The target was the SpoIIAA-like protein, with the sequence: MTIKETPLASNAISIIETKFGNLYFYDNFLITEIFEGIIVGRKEFNKIFNLCLDIYDNDRPFGIVSHRVHPYSVNLFELIPISDKFNSVVANAVIAYTDISVKNFELEKRLLKFKGKFFNNLNSAISWTNKEVEKAK

The starting design was an 84-residue minibinder: MEYSEEEQEVIREALILVLVVVALQSLSNRKTYRETKKKIERISEEGLDEIEKEDVERMRELMAEGDLDELVRLGAIVMARVEQ

This is the structural model for those sequences.
């Protein structure tokens, strides 16, 4: 179930559609839905991160919720050198639904030293993210 | 800086592991694989002296320990530094 299929879409402060995915901005966090078959590298991450800095005034704490409703992968060569940057976000949640998606992420998690949290549903991920952002304020 | 034949092989093995990981991660996009391979070839042919001795010593340690995850990570970091 994509964000467009939920009431969350109408409650977004801003929706930005990119060539690689849809970005749904809320008060404390961003939800990403990357398109099937995309490989997320340095350029894609930097665009998302810079939009977050702009929307959250460069110094407000915020979270990122990666909603992996479609299979996609990351360019580990490009992301490993900047892994500290994306791991510095105060709350970093990944939502995955299939055994294949979980297994594909296991290598990414090890090599990126992912410091965020896994969830199997949107509500738990959003609740945790909001709590983490409120703690950082 | 000139590296011994053993040191050059340590570097090449670390970089080849990065390429293997890229190959496993590509869904059907061969461009990323080709670009990474070209960077490795350039470094092997004319960029070895840009790699710091500390990184080569760390690569050797990681190889001896069998810590392939950290070796791949270091390889990717080194490639990014030399690319600049």
């Amino acid at each position: 179930m994509t964000i467009k299929e939920t009431p969350l879409a109408s409650n977004a402060i801003s929706i930005i559609e990119t060539k690689f995915g849809n970005l749904y901005f809320y008060d404390n966090f961003l939800i990403t839905e990357i398109f099937e078959g995309i490989i997320v590298g340095r350029k894609e991450f930097n665009k998302i991160f810079n939009l977050c800095l702009d929307i959250y005034d460069n110094d407000r704490p915020f979270g990122i919720v990666s909603h992996r409703v479609h299979p996609y992968s990351v360019n580990l060569f490009e992301l490993i050198p900047i892994s500290d940057k994306f791991n510095s976000v105060v709350a970093n949640a990944v939502i995955a639904y299939t055994d294949i998606s979980v297994k594909n992420f296991e290598l990414e998690k090890r090599l990126l030293k992912f410091k965020g949290k896994f969830f199997n549903n949107l509500n738990s991920a959003i609740s945790w993210t909001n709590k983490e952002v409120e703690k950082a304020k | 800086m000139e590296y011994s034949e053993e040191e050059q092989e340590v570097i090449r093995e670390a970089l080849i592991l990065v390429l293997v990981v890229v190959a496993l991660q590509s869904l059907s996009n061969r461009k990323t694989y080709r670009e990474t391979k070209k960077k490795i070839e350039r470094i092997s042919e004319e960029g070895l002296d840009e790699i710091e001795k500390e990184d080569v010593e760390r690569m050797r340690e990681l190889m001896a320990e069998g810590d392939l995850d950290e070796l791949v990570r270091l390889g990717a970091i080194v490639m990014a530094r030399v690319e600049q």

None of these binders was made or assayed, and all structures and effects on binding are computational predictions.

## Round 1

Q25I in helix 1, with R73L and A76W in helix 4, sharply reduced predicted binding relative to the starting design, which remained the template. Binder Q25 had rested on target L76, A76 had fitted against target F77 and I80, and R73 had hydrogen-bonded to the backbone of target L111. The variant could not be placed reliably, so the loss of that bond and crowding by tryptophan were only possible causes.

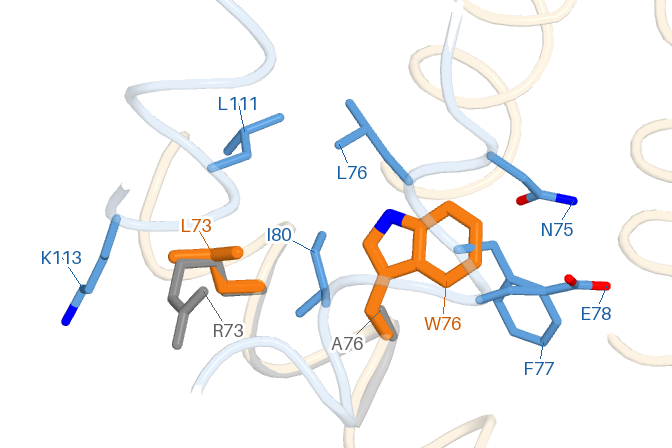
R73L and A76W overlaid on the template's pose, with old side chains gray, new ones orange and target residues, including F77, I80 and L111, blue. Only one of the repeated predictions is pictured each time, with dashes for its possible hydrogen bonds; some don't hold up in repeat predictions, and the text doesn't count them.

## Round 2

With R73K alone, predicted affinity decreased steeply. The arginine had lain against target I80, L111 and K113 while bonding to the L111 backbone, and the lysine variant had no dependable binding geometry. Since both residues are positive, arginine's reach and guanidinium group probably mattered more than its charge.

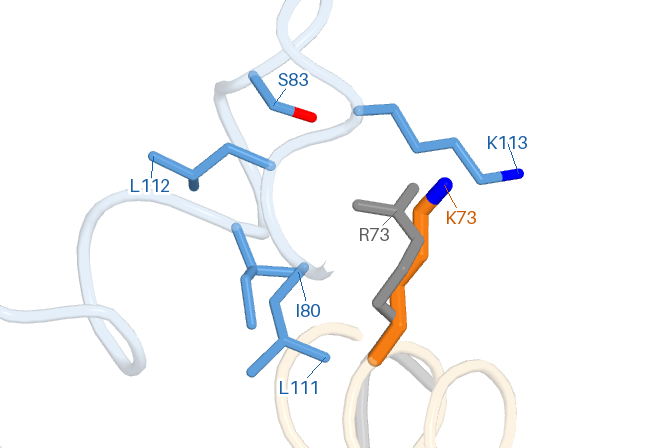
R73K overlaid on the template's pose, beside target I80, L111 and K113.

## Round 3

I77E, in helix 4, ranked lower than the template. The isoleucine had only grazed target I80 and P81, and the variant's placement was uncertain. A carboxylate may have been poorly suited to these nonpolar neighbours.

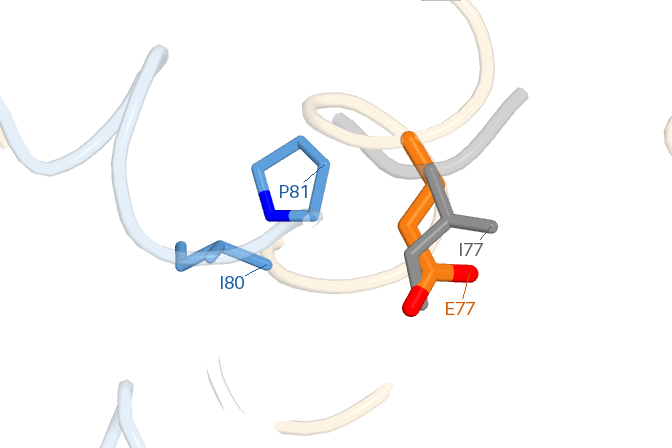
I77E beside target I80 and P81.

## Round 4

Computed binding went up with T32I and T36M in helix 2 and V72I in helix 4, and this variant became the template. I32 settled on target I39, which threonine had only brushed, and M36 reached target F77 from a position previously without a stable partner. I72 kept valine's contact with target L111. The added hydrophobic packing plausibly outweighed the contacts lost between binder L27 and target Y72 and between binder K39 and target F77, although no single edit could be credited.

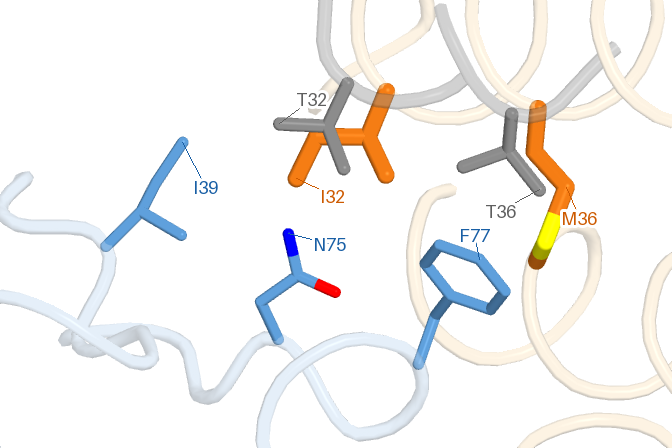
T32I and T36M with target I39, N75 and F77.

## Round 5

The loop edit N29D, with K31R and E35K in helix 2, improved predicted binding, and all three were carried forward. Whereas N29 had scarcely met target I39, D29 lay against it and hydrogen-bonded to target S73. K31 had lacked a lasting contact, but R31 bonded to the backbone of target G37 and leaned on target I39. Binder V21 also gained target L107, while position 35 stayed out of the interface. The new bonds to the target's loops offered the likeliest explanation.

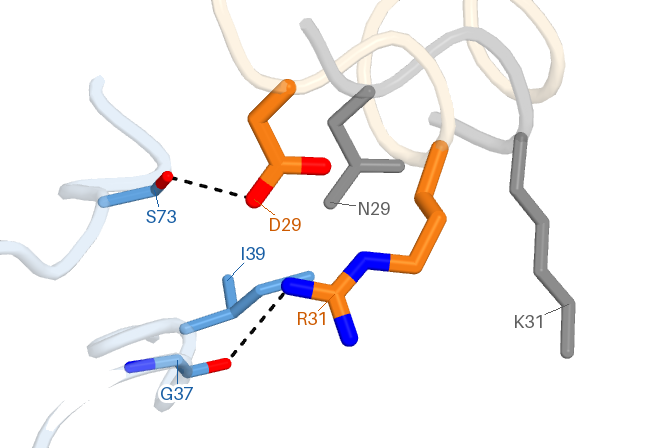
N29D and K31R with target G37, I39 and S73.

## Round 6

I72V and A76P, both in helix 4, decreased predicted affinity and were discarded. V72 still met target L111, and P76 added target P81 to alanine's contacts with target F77 and I80. However, binder V18, V21 and D69 lost their packing against target F77, L107 and L111, respectively. Proline may have distorted the helix, though its effect was not separated from that of shortening residue 72.

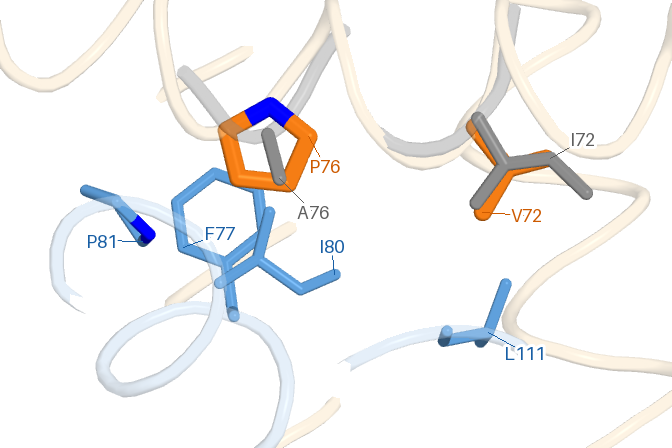
A76P and I72V with target F77, I80, P81 and L111.

## Round 7

The combination of I32V, R73E and A76F ranked far lower than the template, and no reliable complex emerged. Glutamate could not donate hydrogen bonds as binder R73 had to target S83 and L111, and phenylalanine may have overfilled alanine's space beside target F77 and I80. I32V also shortened a side chain that had touched target I39 and N75.

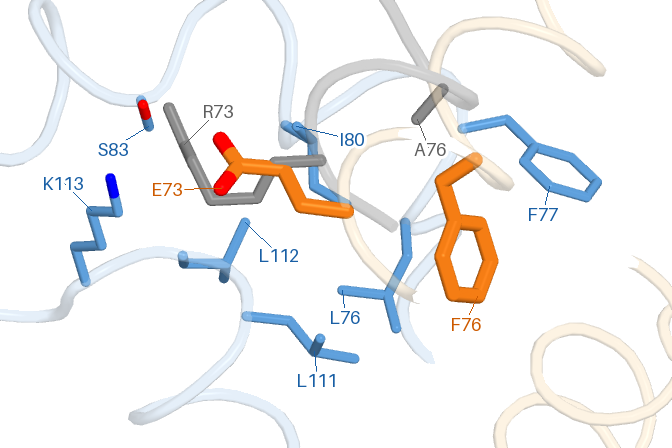
R73E and A76F with target F77, I80, S83 and L111.

## Round 8

Computed binding went down with I32V, D69E and I72L. The edited residues kept their main partners: V32 met target I39 and N75, E69 in helix 4 retained the salt bridge to target R110, and L72 touched target F77 as well as L111. Elsewhere, binder R73 lost its bond to target S83 and its packing on target L111, and binder V21 left target L107. Even conservative edits apparently could unsettle other contacts.

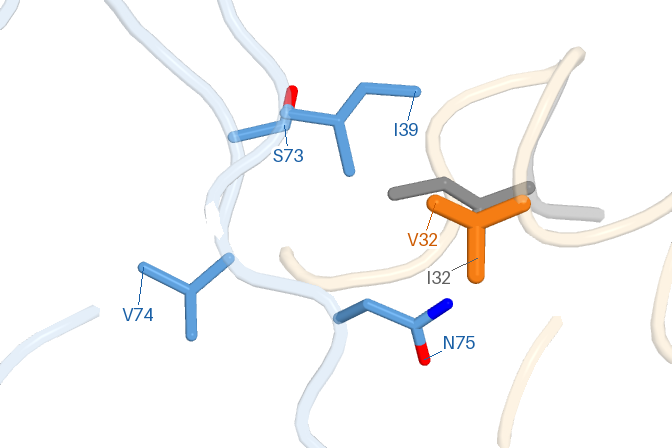
I32V with target I39 and N75.

## Round 9

R73K, now made on the round 5 template, greatly reduced predicted binding. Lysine still lay against target I80, L111 and K113, but formed neither of arginine's hydrogen bonds, to target S83 and the L111 backbone. Binder I72 also slipped off target L111. Lysine thus seemed to retain the repulsion from target K113 without the bonds that had offset it.

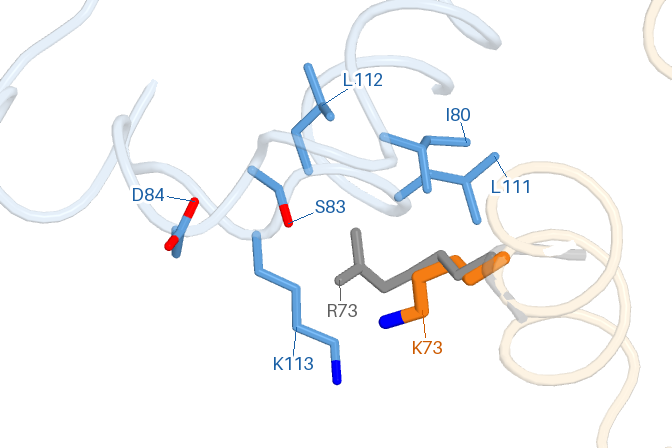
R73K with target I80, S83, L111 and K113.

## Round 10

Predicted affinity decreased when I32P was paired with G75N in helix 4. Proline kept only a faint contact with target I39, where isoleucine had engaged both I39 and N75 of the target. Binder R31 and M36 lost their packing on target I39 and F77, suggesting a disturbance of helix 2. Binder position 75 had no regular partner before or after.

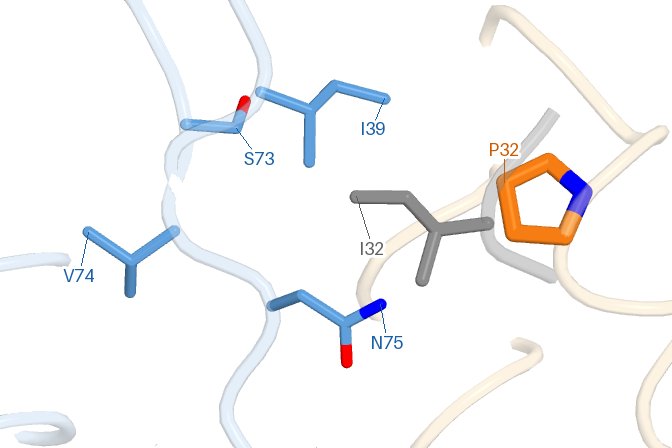
I32P with target I39 and N75.

## Round 11

E70F, A76R and M79P, all in helix 4, sent computed binding down sharply. They removed the carboxylate that had paired with target K113, put a long charged residue where alanine had met target F77 and I80, and introduced a helix breaker at a position then without stable contacts. Any of these could have contributed, and the complex was too uncertain to distinguish among them.

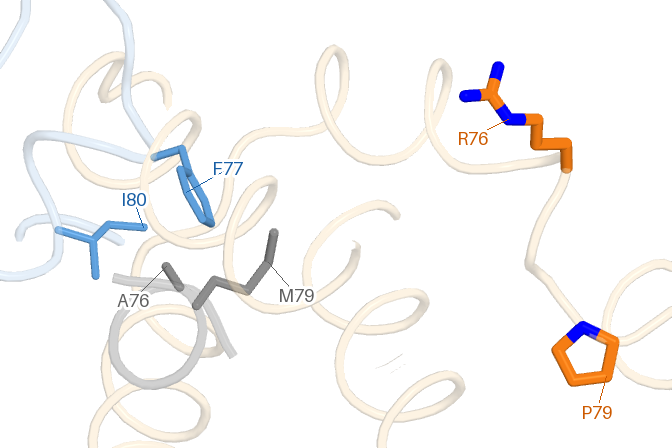
A76R and M79P overlaid on the template's pose, beside target F77 and I80.

## Round 12

A variant carrying Q25R, I32T and I77A ranked much lower. In the template, Q25 had bonded to the backbone of target V74, I32 had covered target I39 and N75, and I77 had touched target P81. The new contacts could not be established, but a disrupted hydrogen bond and a smaller hydrophobic surface were plausible costs.

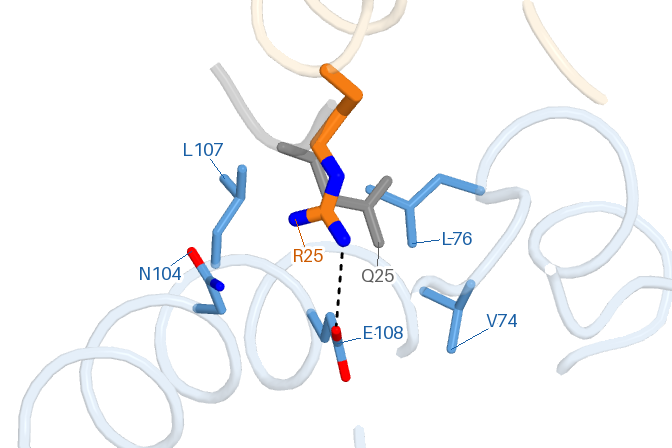
Q25R with target V74, L76 and L107.

## Round 13

Predicted binding was strongly reduced by V22K in helix 1 together with Q25R and D29L. Lysine brought a charge to a position that had rested on target F77, arginine replaced the glutamine bonded to target V74, and leucine could not reproduce aspartate's bond to target S73. Without a trustworthy model of the complex, each remained a possible cause.

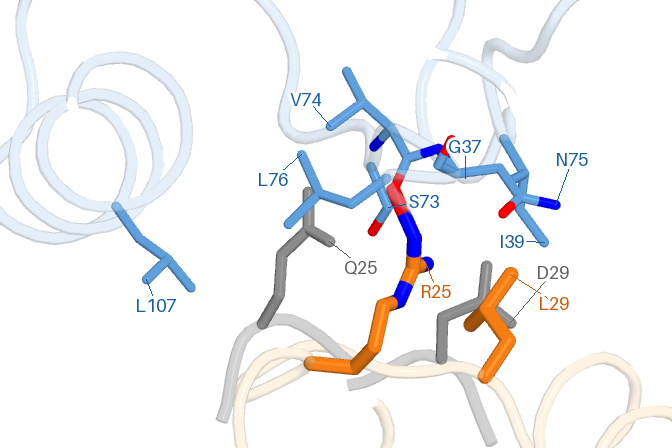
Q25R and D29L with target I39, S73 and V74.

## Round 14

V22A alone increased predicted affinity and was adopted into the template. Alanine preserved valine's contact with target F77, and the adjacent binder V21 gained target L111. The smaller side chain may have let helix 1 sit more comfortably against the aromatic ring, and alanine also favors helices more than valine does.

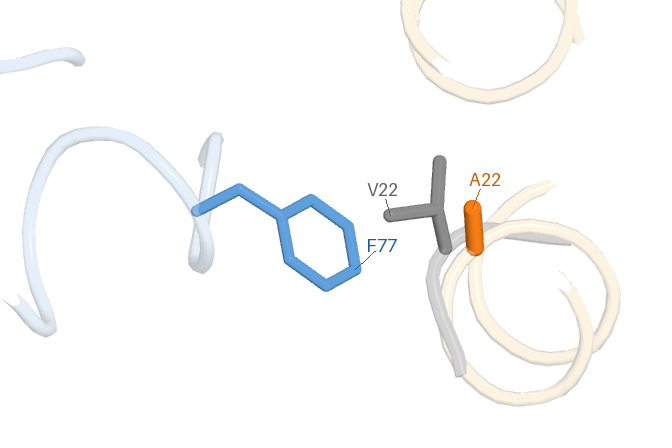
V22A beside target F77.

## Round 15

With S44K and E45P in helix 2, plus I77E, computed binding fell substantially. Positions 44 and 45 stayed clear of the target, while glutamate only skimmed target I80 and P81, against which isoleucine had packed. Binder R73 lost its bond to target S83, among other losses, and a new salt bridge from binder K39 to target E78 did not compensate. A proline within the helix may have compounded the cost of I77E.

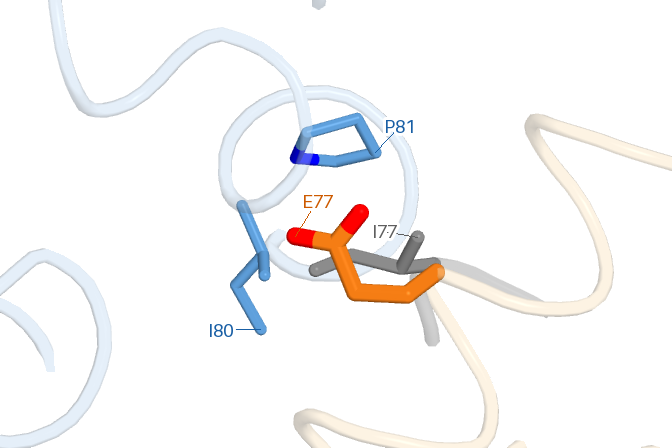
I77E with target I80 and P81.

## Round 16

L27G in the loop and E54A in helix 3 ranked higher, giving a new template. Leucine had made only glancing contact with target I100, glycine made no consistent contact, and position 54 remained unengaged. Packing of binder V21 on target L111 and of binder D29 on target S73 was lost. The contacts did not explain the gain.

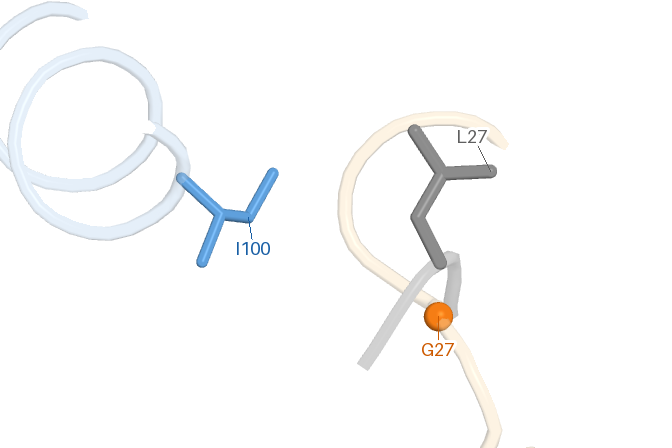
L27G near target I100.

## Round 17

R31K with I32V produced a large decrease in predicted affinity. Valine retained isoleucine's contacts with target I39, N75 and F77, whereas lysine gave up arginine's bond to target G37 and its packing on target I39. Binder D29 also lost its bond to target S73. This pattern pointed toward position 31 without isolating it.

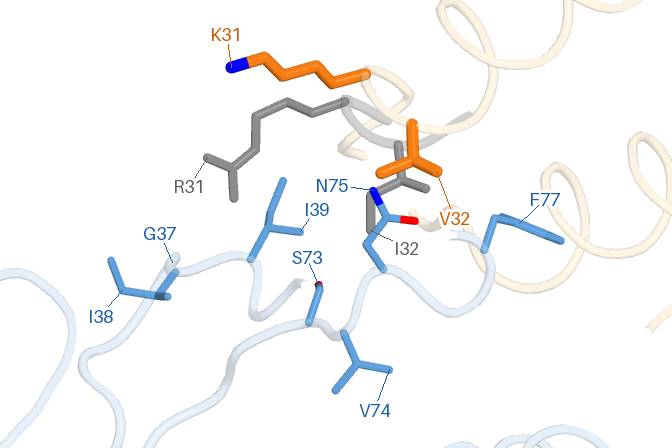
I32V and R31K with target G37, I39, N75 and F77.

## Round 18

R31K by itself also left predicted binding greatly reduced. The contacts with target G37 and I39 disappeared again, as did the bond from binder D29 to target S73, and binder I32 and V21 parted from target I39 and L107. The arginine therefore appeared to anchor its neighbours as well as itself.

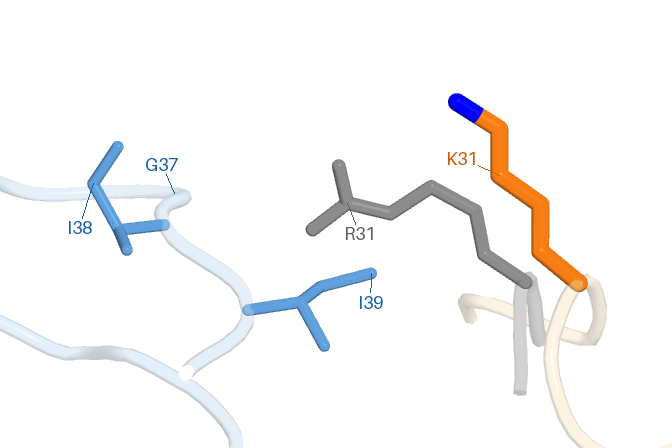
R31K with target G37, I38 and I39.

## Round 19

The loop edits S26Y and V82I, combined with I77E, ranked lower, and the template was kept. Unlike serine, Y26 reached target I100 and K103 and made a backbone hydrogen bond to target N104, while position 82 stayed unengaged. E77 kept target P81 but lost target I80, and binder V21 lost target L107. The result was consistent with the earlier penalty for I77E and left the value of tyrosine unresolved.

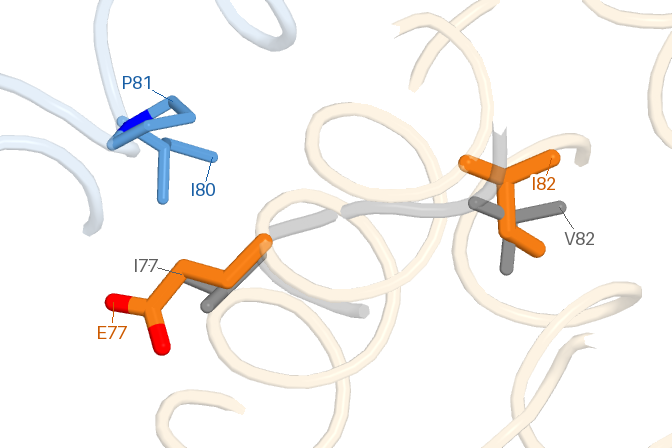
I77E and V82I with target I80 and P81.

## What the predictions favored

The best design was the round 16 template, which ranked far higher than the start and carried V22A, L27G, N29D, K31R, T32I, E35K, T36M, E54A and V72I: MEYSEEEQEVIREALILVLVVAALQSGSDRRIYRKMKKKIERISEEGLDEIEKADVERMRELMAEGDLDELIRLGAIVMARVEQ

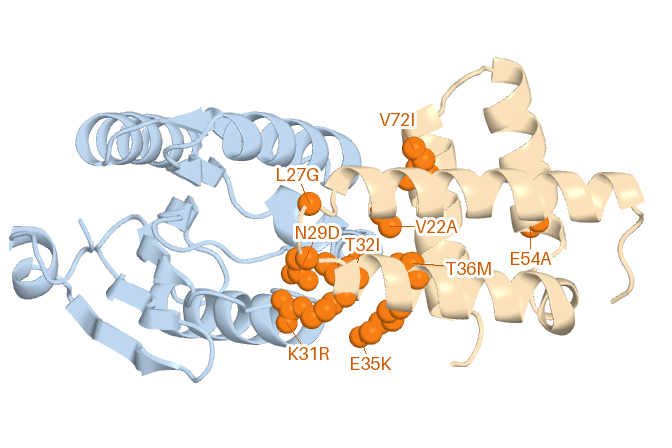
The final complex, with the target pale blue, the binder pale orange and side chains differing from the start as orange spheres.

The predictions favored a nonpolar binder face around target F77, supplied by V18, V21, a small A22, I32, M36 and A76. Binder I77 and A80 extended it over the target's I80 and P81 patch, and binder I72 covered target L111.

Around this core, the clearest preference was for arginine at binder positions 31 and 73, the first bonding to the target backbone at G37 and the second to target S83 and the L111 backbone. Binder Q25 and D29 added hydrogen bonds to target V74 and S73, and acidic D69 and E70 paired with target R110 and K113, although these four binder positions were never edited alone.

The edits most clearly to be avoided were lysine in place of either arginine and glutamate at binder position 77. Bulky residues at position 76 and prolines in the binder's helices also consistently accompanied weaker predicted binding, though always alongside other edits.